# Side-chain replacements in a minibinder against a Stappiaceae helix-turn-helix protein

The target, a helix-turn-helix protein from Stappiaceae or possibly one domain of it: MMRLDREKLGEALLREREKRGLNMRAVHALTGISIATISRAERAHPDIYASAETVLILCKLYRLDPLRFVQDVSREYTHETSRMEALADG

The starting binder, 94 residues long: SEDEARKARLRRQFGPFLKFIESEKRRRPDKFKASTYDALYKAGKEMLAAAESGKISDDTLSKFVDAGLILLSNPKASDEQILALVREAEKILQ

Computed backbone of the complex, before any changes:
């Protein structure tokens, strides 16, 4: 199952903005995204999620690949026992 | 420690609000009185410290910061509205 790692994304968004010397008003001017929305995205707000549009625009601005933040949580279980059977057949 | 990591995360996530107040005071020193900017900054620092010590929840801090950002970015906001938010923070911290 694939989920967006909003905490990792938020850290990356904050880091990229600070690295470029931009304040949130500058990002608002470049993107039209409200300052409160920018702040919430950077904080990985627990209740108010950034829209897909917001994530894509900010990632484009910062040259981030948004797919870097998609994680496969169901596949982390993956399996030790099943893989040993595959190796034995091979 | 886990508690020190939590405090560092709070400072990282919410410190930018304090920097934004300072930046807005420099950008538009005439939009609000200097004392209004300073009162919001002081309230923000106190709310962050309270969240770090566990006296208020992260959600309470987040709601205060969201309201502050909305007011600072609203071209029609007044000193009175910002000071009302500051008074709400003071009530919470009592």
């Amino acid at each position: 199952m694939m989920r967006l790692d909003r905490e990792k994304l938020g850290e990356a968004l904050l880091r990229e903005r600070e690295k470029r010397g931009l304040n949130m008003r500058a990002v608002h001017a470049l993107t039209g995204i409200s300052i409160a929305t920018i702040s919430r995205a950077e904080r990985a707000h627990p209740d108010i999620y950034a829209s897909a549009e917001t994530v894509l625009i900010l990632c484009k601005l910062y040259r981030l690949d948004p797919l870097r933040f998609v994680q496969d949580v169901s596949r982390e279980y993956t399996h030790e026992t099943s893989r040993m059977e595959a190796l034995a057949d091979g | 420690s886990e508690d020190e990591a939590r405090k560092a995360r709070l400072r990282r996530q919410f410190g930018p609000f304090l920097k934004f107040i300072e930046s807005e005071k420099r950008r538009r020193p005439d939009k609000f009185k200097a004392s209004t900017y300073d009162a919001l900054y002081k309230a923000g620092k106190e709310m962050l410290a309270a969240a770090e010590s566990g006296k208020i929840s992260d959600d309470t801090l987040s709601k205060f910061v969201d309201a502050g950002l909305i007011l600072l970015s609203n071209p029609k906001a007044s000193d009175e509205q910002i000071l009302a938010l500051v008074r709400e923070a003071e009530k919470i911290l009592q």

The site combined charged target residues, including R25, R40, R43 and D47, with nonpolar ones such as L14, M24 and I35. The binder faced it with helices 1 and 3.

Every structure and binding effect described here was computed, not measured. Each mutant was compared with its parent, the best design up to that point.

## E to K at position 46

The predicted effect of E to K at position 46 on binding was strongly favorable. Neither side chain, on helix 2, made steady contact with the target, and binder S23 lost a hydrogen bond to target N23, so the contacts did not explain the gain. K46 was carried forward.

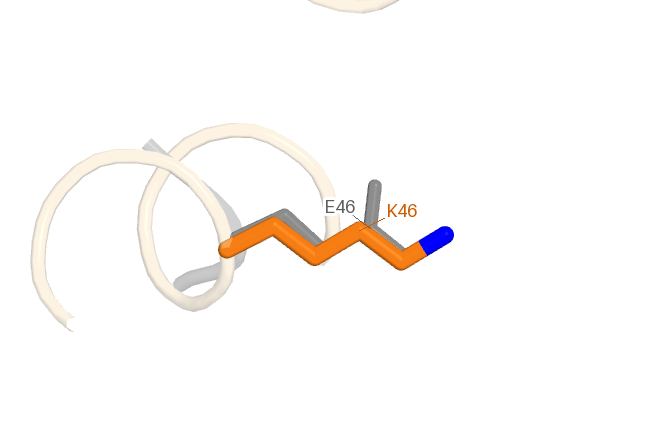
E to K at position 46, old side chain gray and new orange, with no target residue (blue in other close-ups) near enough to draw. Throughout, dashed lines are the polar contacts of just the one model drawn; the text follows the consensus of the predictions, so the two can differ.

## S to Q at position 23 and D to K at position 58

Following S to Q at position 23 and D to K at position 58, the binder was predicted to bind more tightly. On helix 1, the longer Q23 rested against target N23, which S23 had only grazed. Position 58, on helix 3, had no steady partner before or after, and binder S62 lost its hydrogen bond to target H45. Neither replacement could be credited alone, and both were kept.

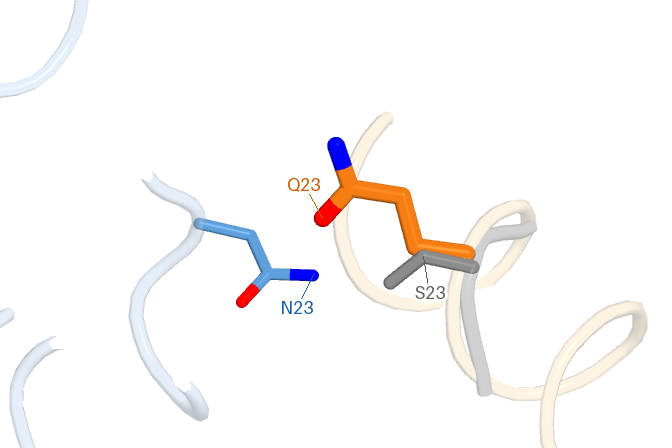
S to Q at position 23, beside target N23.

## R to W at position 12

Swapped into the parent, R to W at position 12 impaired modelled binding. On helix 1, R12 had touched target L14 and formed salt bridges with target E11 and E18. W12 lay against target E11, L14 and R15 and hydrogen-bonded to E18, while binder Q13 lost its hydrogen bond to the target R43 backbone. Extra packing apparently could not make up for lost charge pairing.

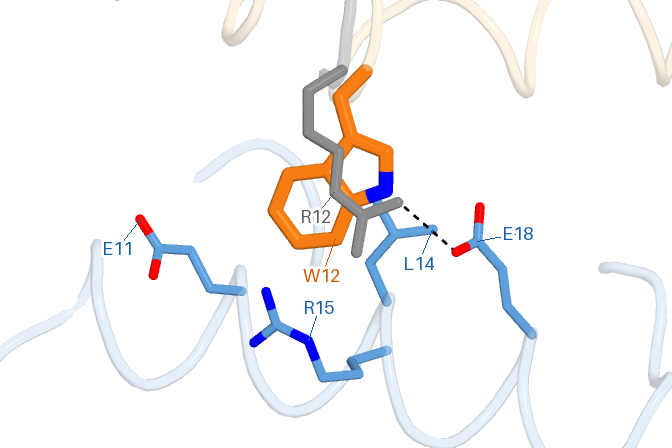
R to W at position 12, with target E11, L14, R15 and E18.

## D to E at position 66 and S to W at position 73

For D to E at position 66 with S to W at position 73, the prediction was much weaker binding. On helix 3, D66 had formed salt bridges with target R40 and R43 and a hydrogen bond with target H45, while S73 skimmed target R25 and I35. The mutant could not be placed reliably, so the longer acid, the bulky ring or both may have been responsible.

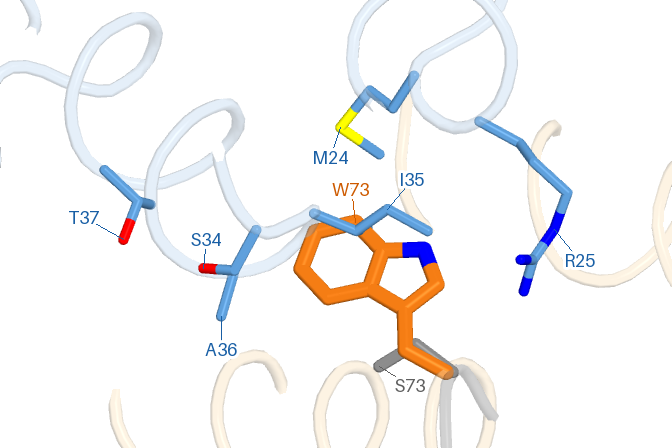
S to W at position 73, overlaid on the parent's pose near target R25, I35 and A36.

## P to D at position 16

The computed effect of P to D at position 16 was strongly unfavorable. P16, on helix 1, had rested on target L14. D16 gained a salt bridge with target R17 but sat near target E18 and E42, and binder Q13 lost its bond to the target R43 backbone. Repulsion and lost nonpolar contact probably outweighed the new pairing.

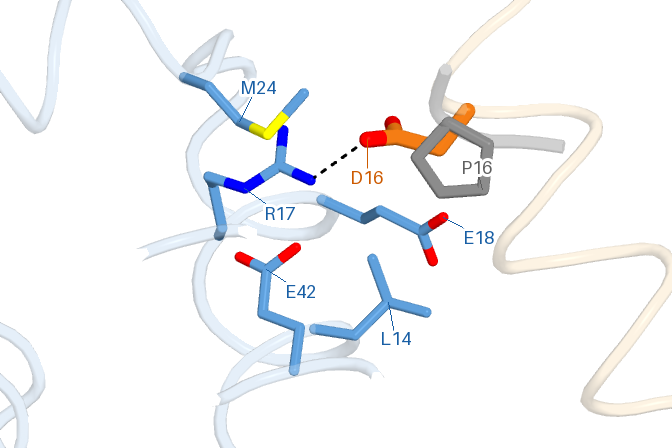
P to D at position 16, with target L14, R17, E18 and E42.

## E to H at position 24

After E to H at position 24, the binder was expected to bind far less tightly. E24, on helix 1, had formed a salt bridge with target R25, whereas the largely neutral H24 found no lasting partner. That suggested a need for negative charge here.

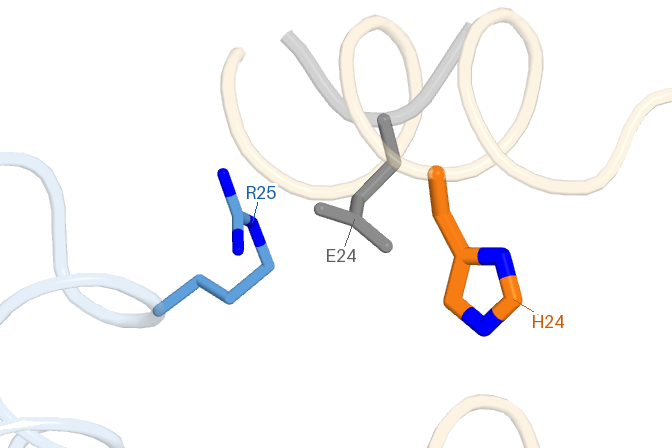
E to H at position 24, with target R25.

## S to Y at position 73

Placed in the parent, S to Y at position 73 weakened predicted binding. Where S73 had scarcely reached the target, Y73 lay against target H28 and I35 and hydrogen-bonded to H28. These added contacts left the decline unexplained.

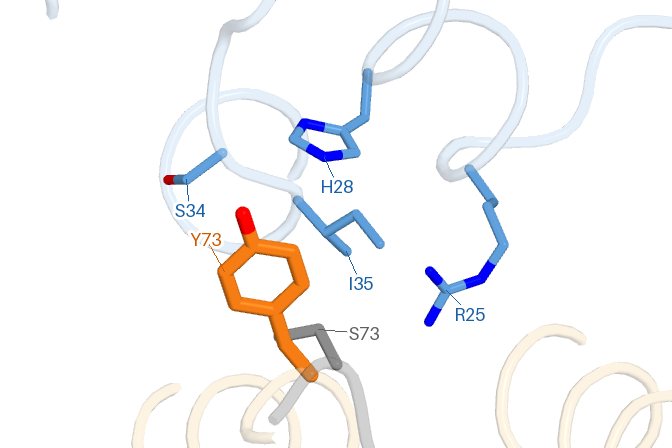
S to Y at position 73, with target R25, H28 and I35.

## R to D at position 9 and L to Y at position 72

The prediction for R to D at position 9 with L to Y at position 72 was sharply reduced binding. R9, on helix 1, had formed a salt bridge with target E7, and L72, on helix 3, had brushed target R25. No dependable arrangement emerged for the mutant. Charge reversal beside target E7 was a plausible cause, but was not tested alone.

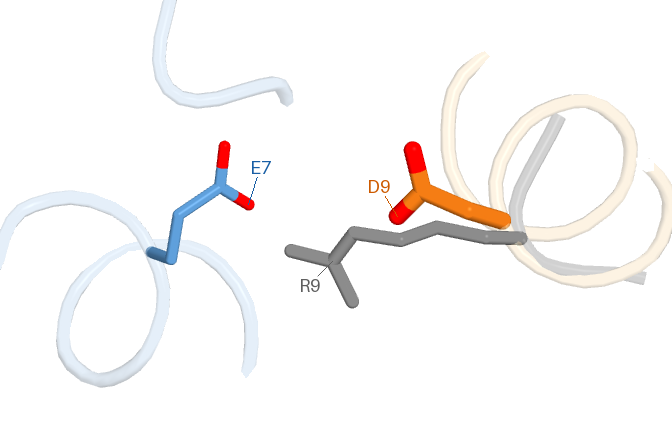
R to D at position 9, overlaid on the parent's pose near target E7.

## L to W at position 72

The modelled effect of L to W at position 72 was unfavorable. The marginal contact of L72 with target R25 disappeared, and the larger ring made no steady contact instead. So small an interface change offered little explanation.

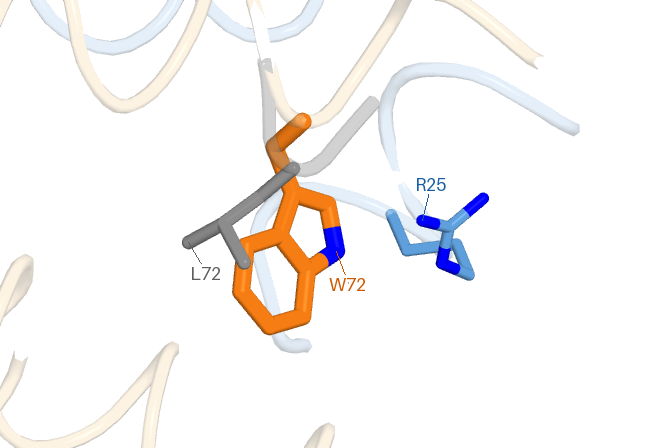
L to W at position 72, with target R25.

## F to R at position 20

Following F to R at position 20, the binder was predicted to hold the target far less tightly. F20, on helix 1, had nestled against target M24 and I35, and the mutant had no trustworthy pose. A positive charge probably suited neither this nonpolar patch nor nearby target R25.

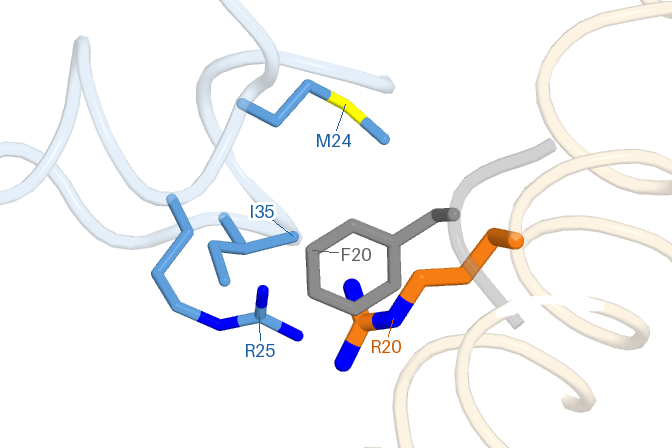
F to R at position 20, with target M24, R25 and I35.

## R to K at position 27

Swapped into the parent, R to K at position 27 left predicted binding about the same. R27, on helix 1, had leaned on target R25 despite their like charges. K27 made no steady contact, but binder R28 took up the same interaction, perhaps cancelling any effect. The parent was retained.

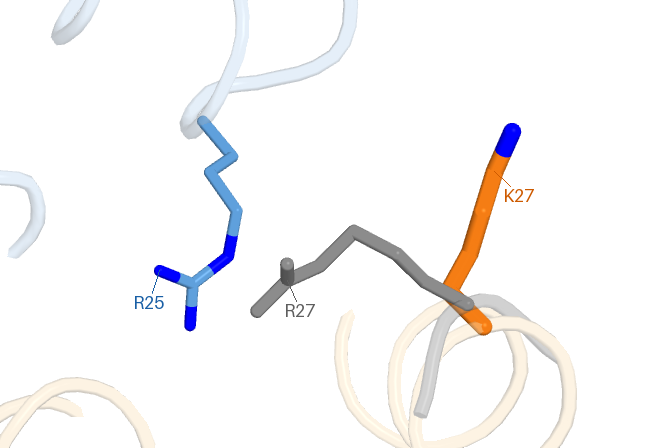
R to K at position 27, with target R25.

## F to D at position 20

For F to D at position 20, the prediction was reduced binding. D20 traded the ring's contacts with target M24 and I35 for a salt bridge with target R25. Among other shifts, binder P16 reached target M24 and binder Q23 hydrogen-bonded to target N23, while binder R12 lost its bridge to target E18. The acid seemed better tolerated than R, but neither matched the nonpolar ring.

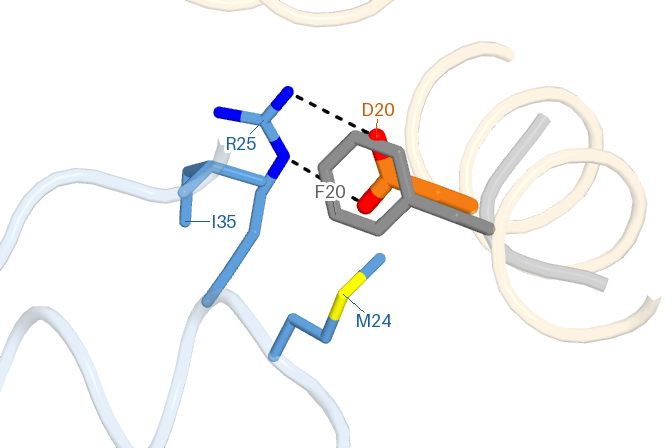
F to D at position 20, with target M24, R25 and I35.

## R to N at position 9 and P to Y at position 16

Together, R to N at position 9 and P to Y at position 16 had a strongly unfavorable predicted effect. The parent had paired R9 with target E7 and P16 with target L14, but the mutant's placement was uncertain. Lost charge, added bulk or both could have been the cause.

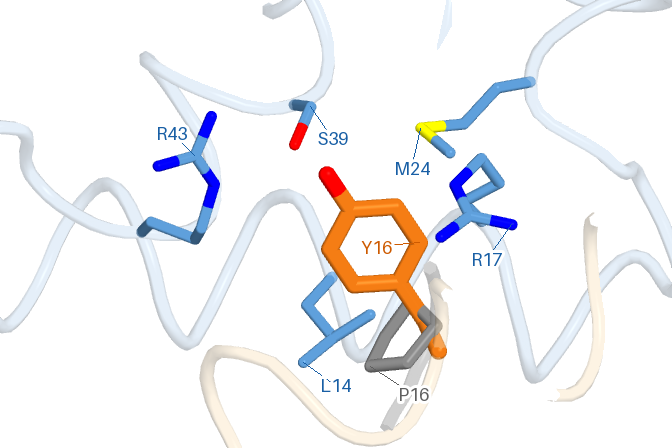
P to Y at position 16, overlaid on the parent's pose near target L14, R17 and M24.

## D to S at position 59

After D to S at position 59, the binder was expected to bind more tightly. D59, on helix 3, had sat near another acid, target D47, and the neutral S59 hydrogen-bonded to it instead. Binder K58 also gained a salt bridge with target E7, a hydrogen bond to the target R43 backbone and contact with target P46. Removing the repulsion probably let this stretch settle against the target. This mutant became the parent.

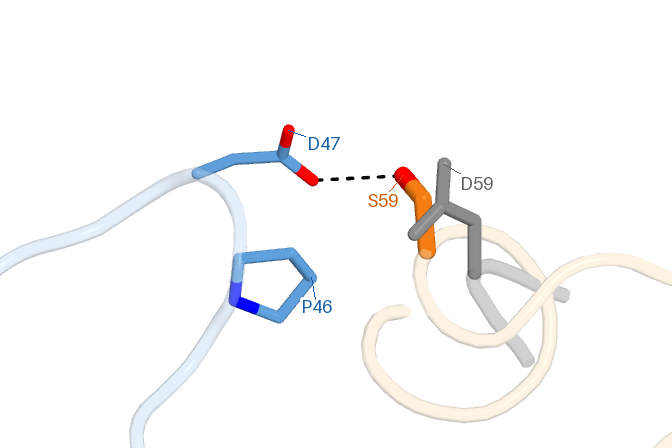
D to S at position 59, with target P46 and D47.

## D to W at position 66 and S to Y at position 73

Introduced into the new parent, D to W at position 66 and S to Y at position 73 severely impaired modelled binding. No reliable complex emerged. Y73 alone had cost less in the previous parent, which pointed toward the loss of D66's salt bridges with target R40 and R43.

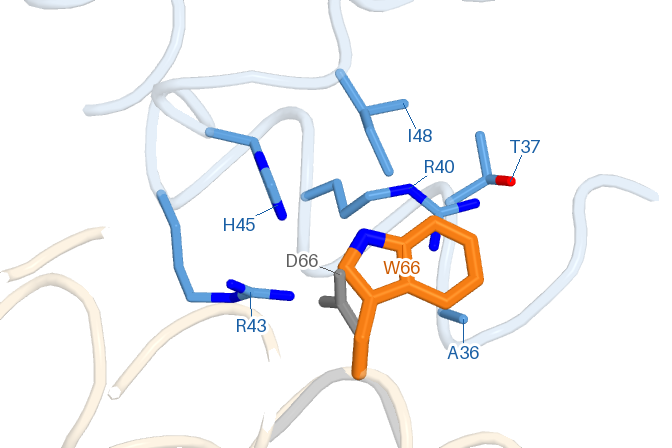
D to W at position 66, overlaid on the parent's pose near target R40, R43 and H45.

## S to Q at position 62

The prediction for S to Q at position 62 was weaker binding. S62, on helix 3, had touched target H45. Q62 kept that contact, reached target P46 and hydrogen-bonded to target R43. However, binder K58 lost its hold on target R43 and P46, and binder S59 its bond to target D47. The longer side chain apparently displaced its neighbors.

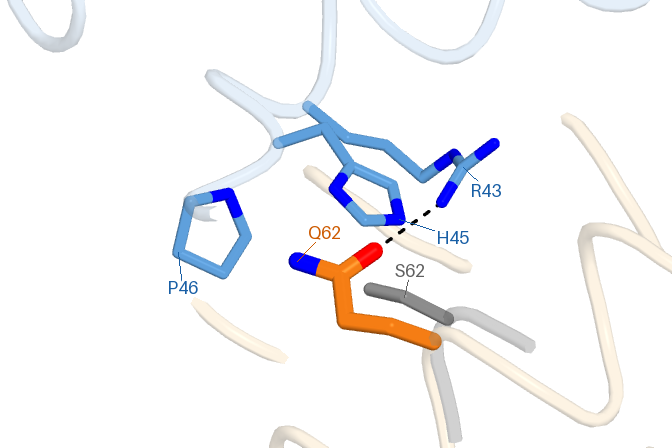
S to Q at position 62, with target R43, H45 and P46.

## D to Y at position 66

The computed effect of D to Y at position 66 was strongly unfavorable. Without the acid that had engaged target R40, R43 and H45, the binder could not be positioned with confidence. This mutant isolated position 66, suggesting that its charge, small size or both mattered.

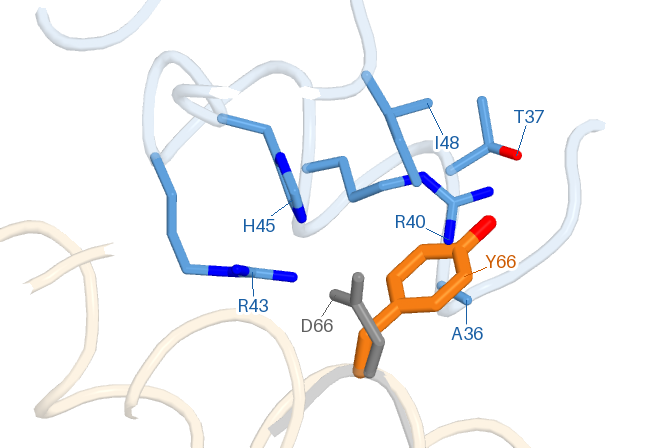
D to Y at position 66, overlaid on the parent's pose near target R40, R43 and H45.

## S to V at position 62 and V to Q at position 65

Following S to V at position 62 and V to Q at position 65, predicted binding was far weaker. On helix 3, S62 had rested against target H45 and V65 against target R43. The mutant's pose was unresolved. Both replacements added bulk and altered polarity, and their effects could not be separated.

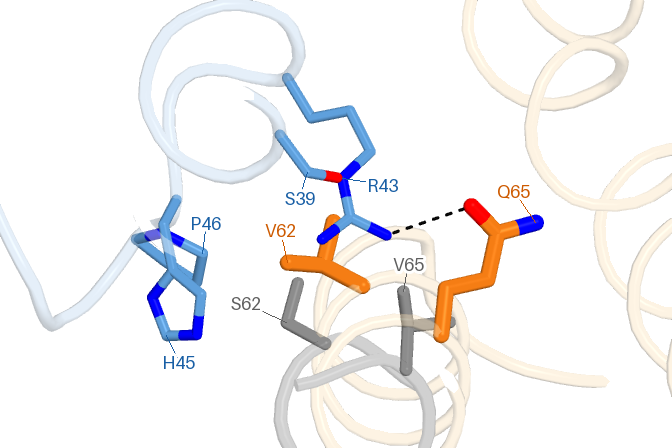
S to V at position 62 and V to Q at position 65, with target S39, R43, H45 and P46.

## The final design and what the target wants

The best design came from the position 59 mutant and carried Q23, K46, K58 and S59. It was predicted to bind far better than the start.

Its sequence: SEDEARKARLRRQFGPFLKFIEQEKRRRPDKFKASTYDALYKAGKKMLAAAESGKISKSTLSKFVDAGLILLSNPKASDEQILALVREAEKILQ

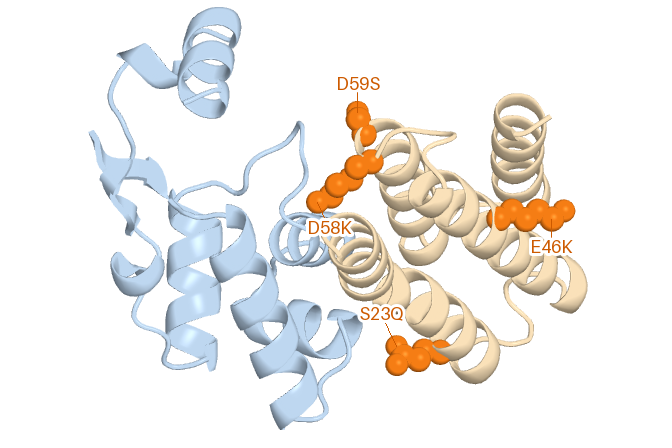
The final complex, target pale blue and binder pale orange, with side chains that differ from the start as orange spheres.

On binder helix 1, the predictions favored a nonpolar ring at position 20 against target M24 and I35, an acid at 24 facing target R25, R at 12 beside target E11 and E18, and P at 16 against target L14. On helix 3, they favored D at 66 for target R40 and R43, a small side chain at 62, and a neutral hydrogen-bonding one at 59 beside target D47. Binder Q23 and K58 were favored as a pair, and K46 for reasons the contacts did not reveal.

The predictions went against acids near target acids, charge at binder position 20, and large rings at 12, 66, 72 or 73. New contacts alone did not ensure better predicted binding, particularly when they cost existing ones.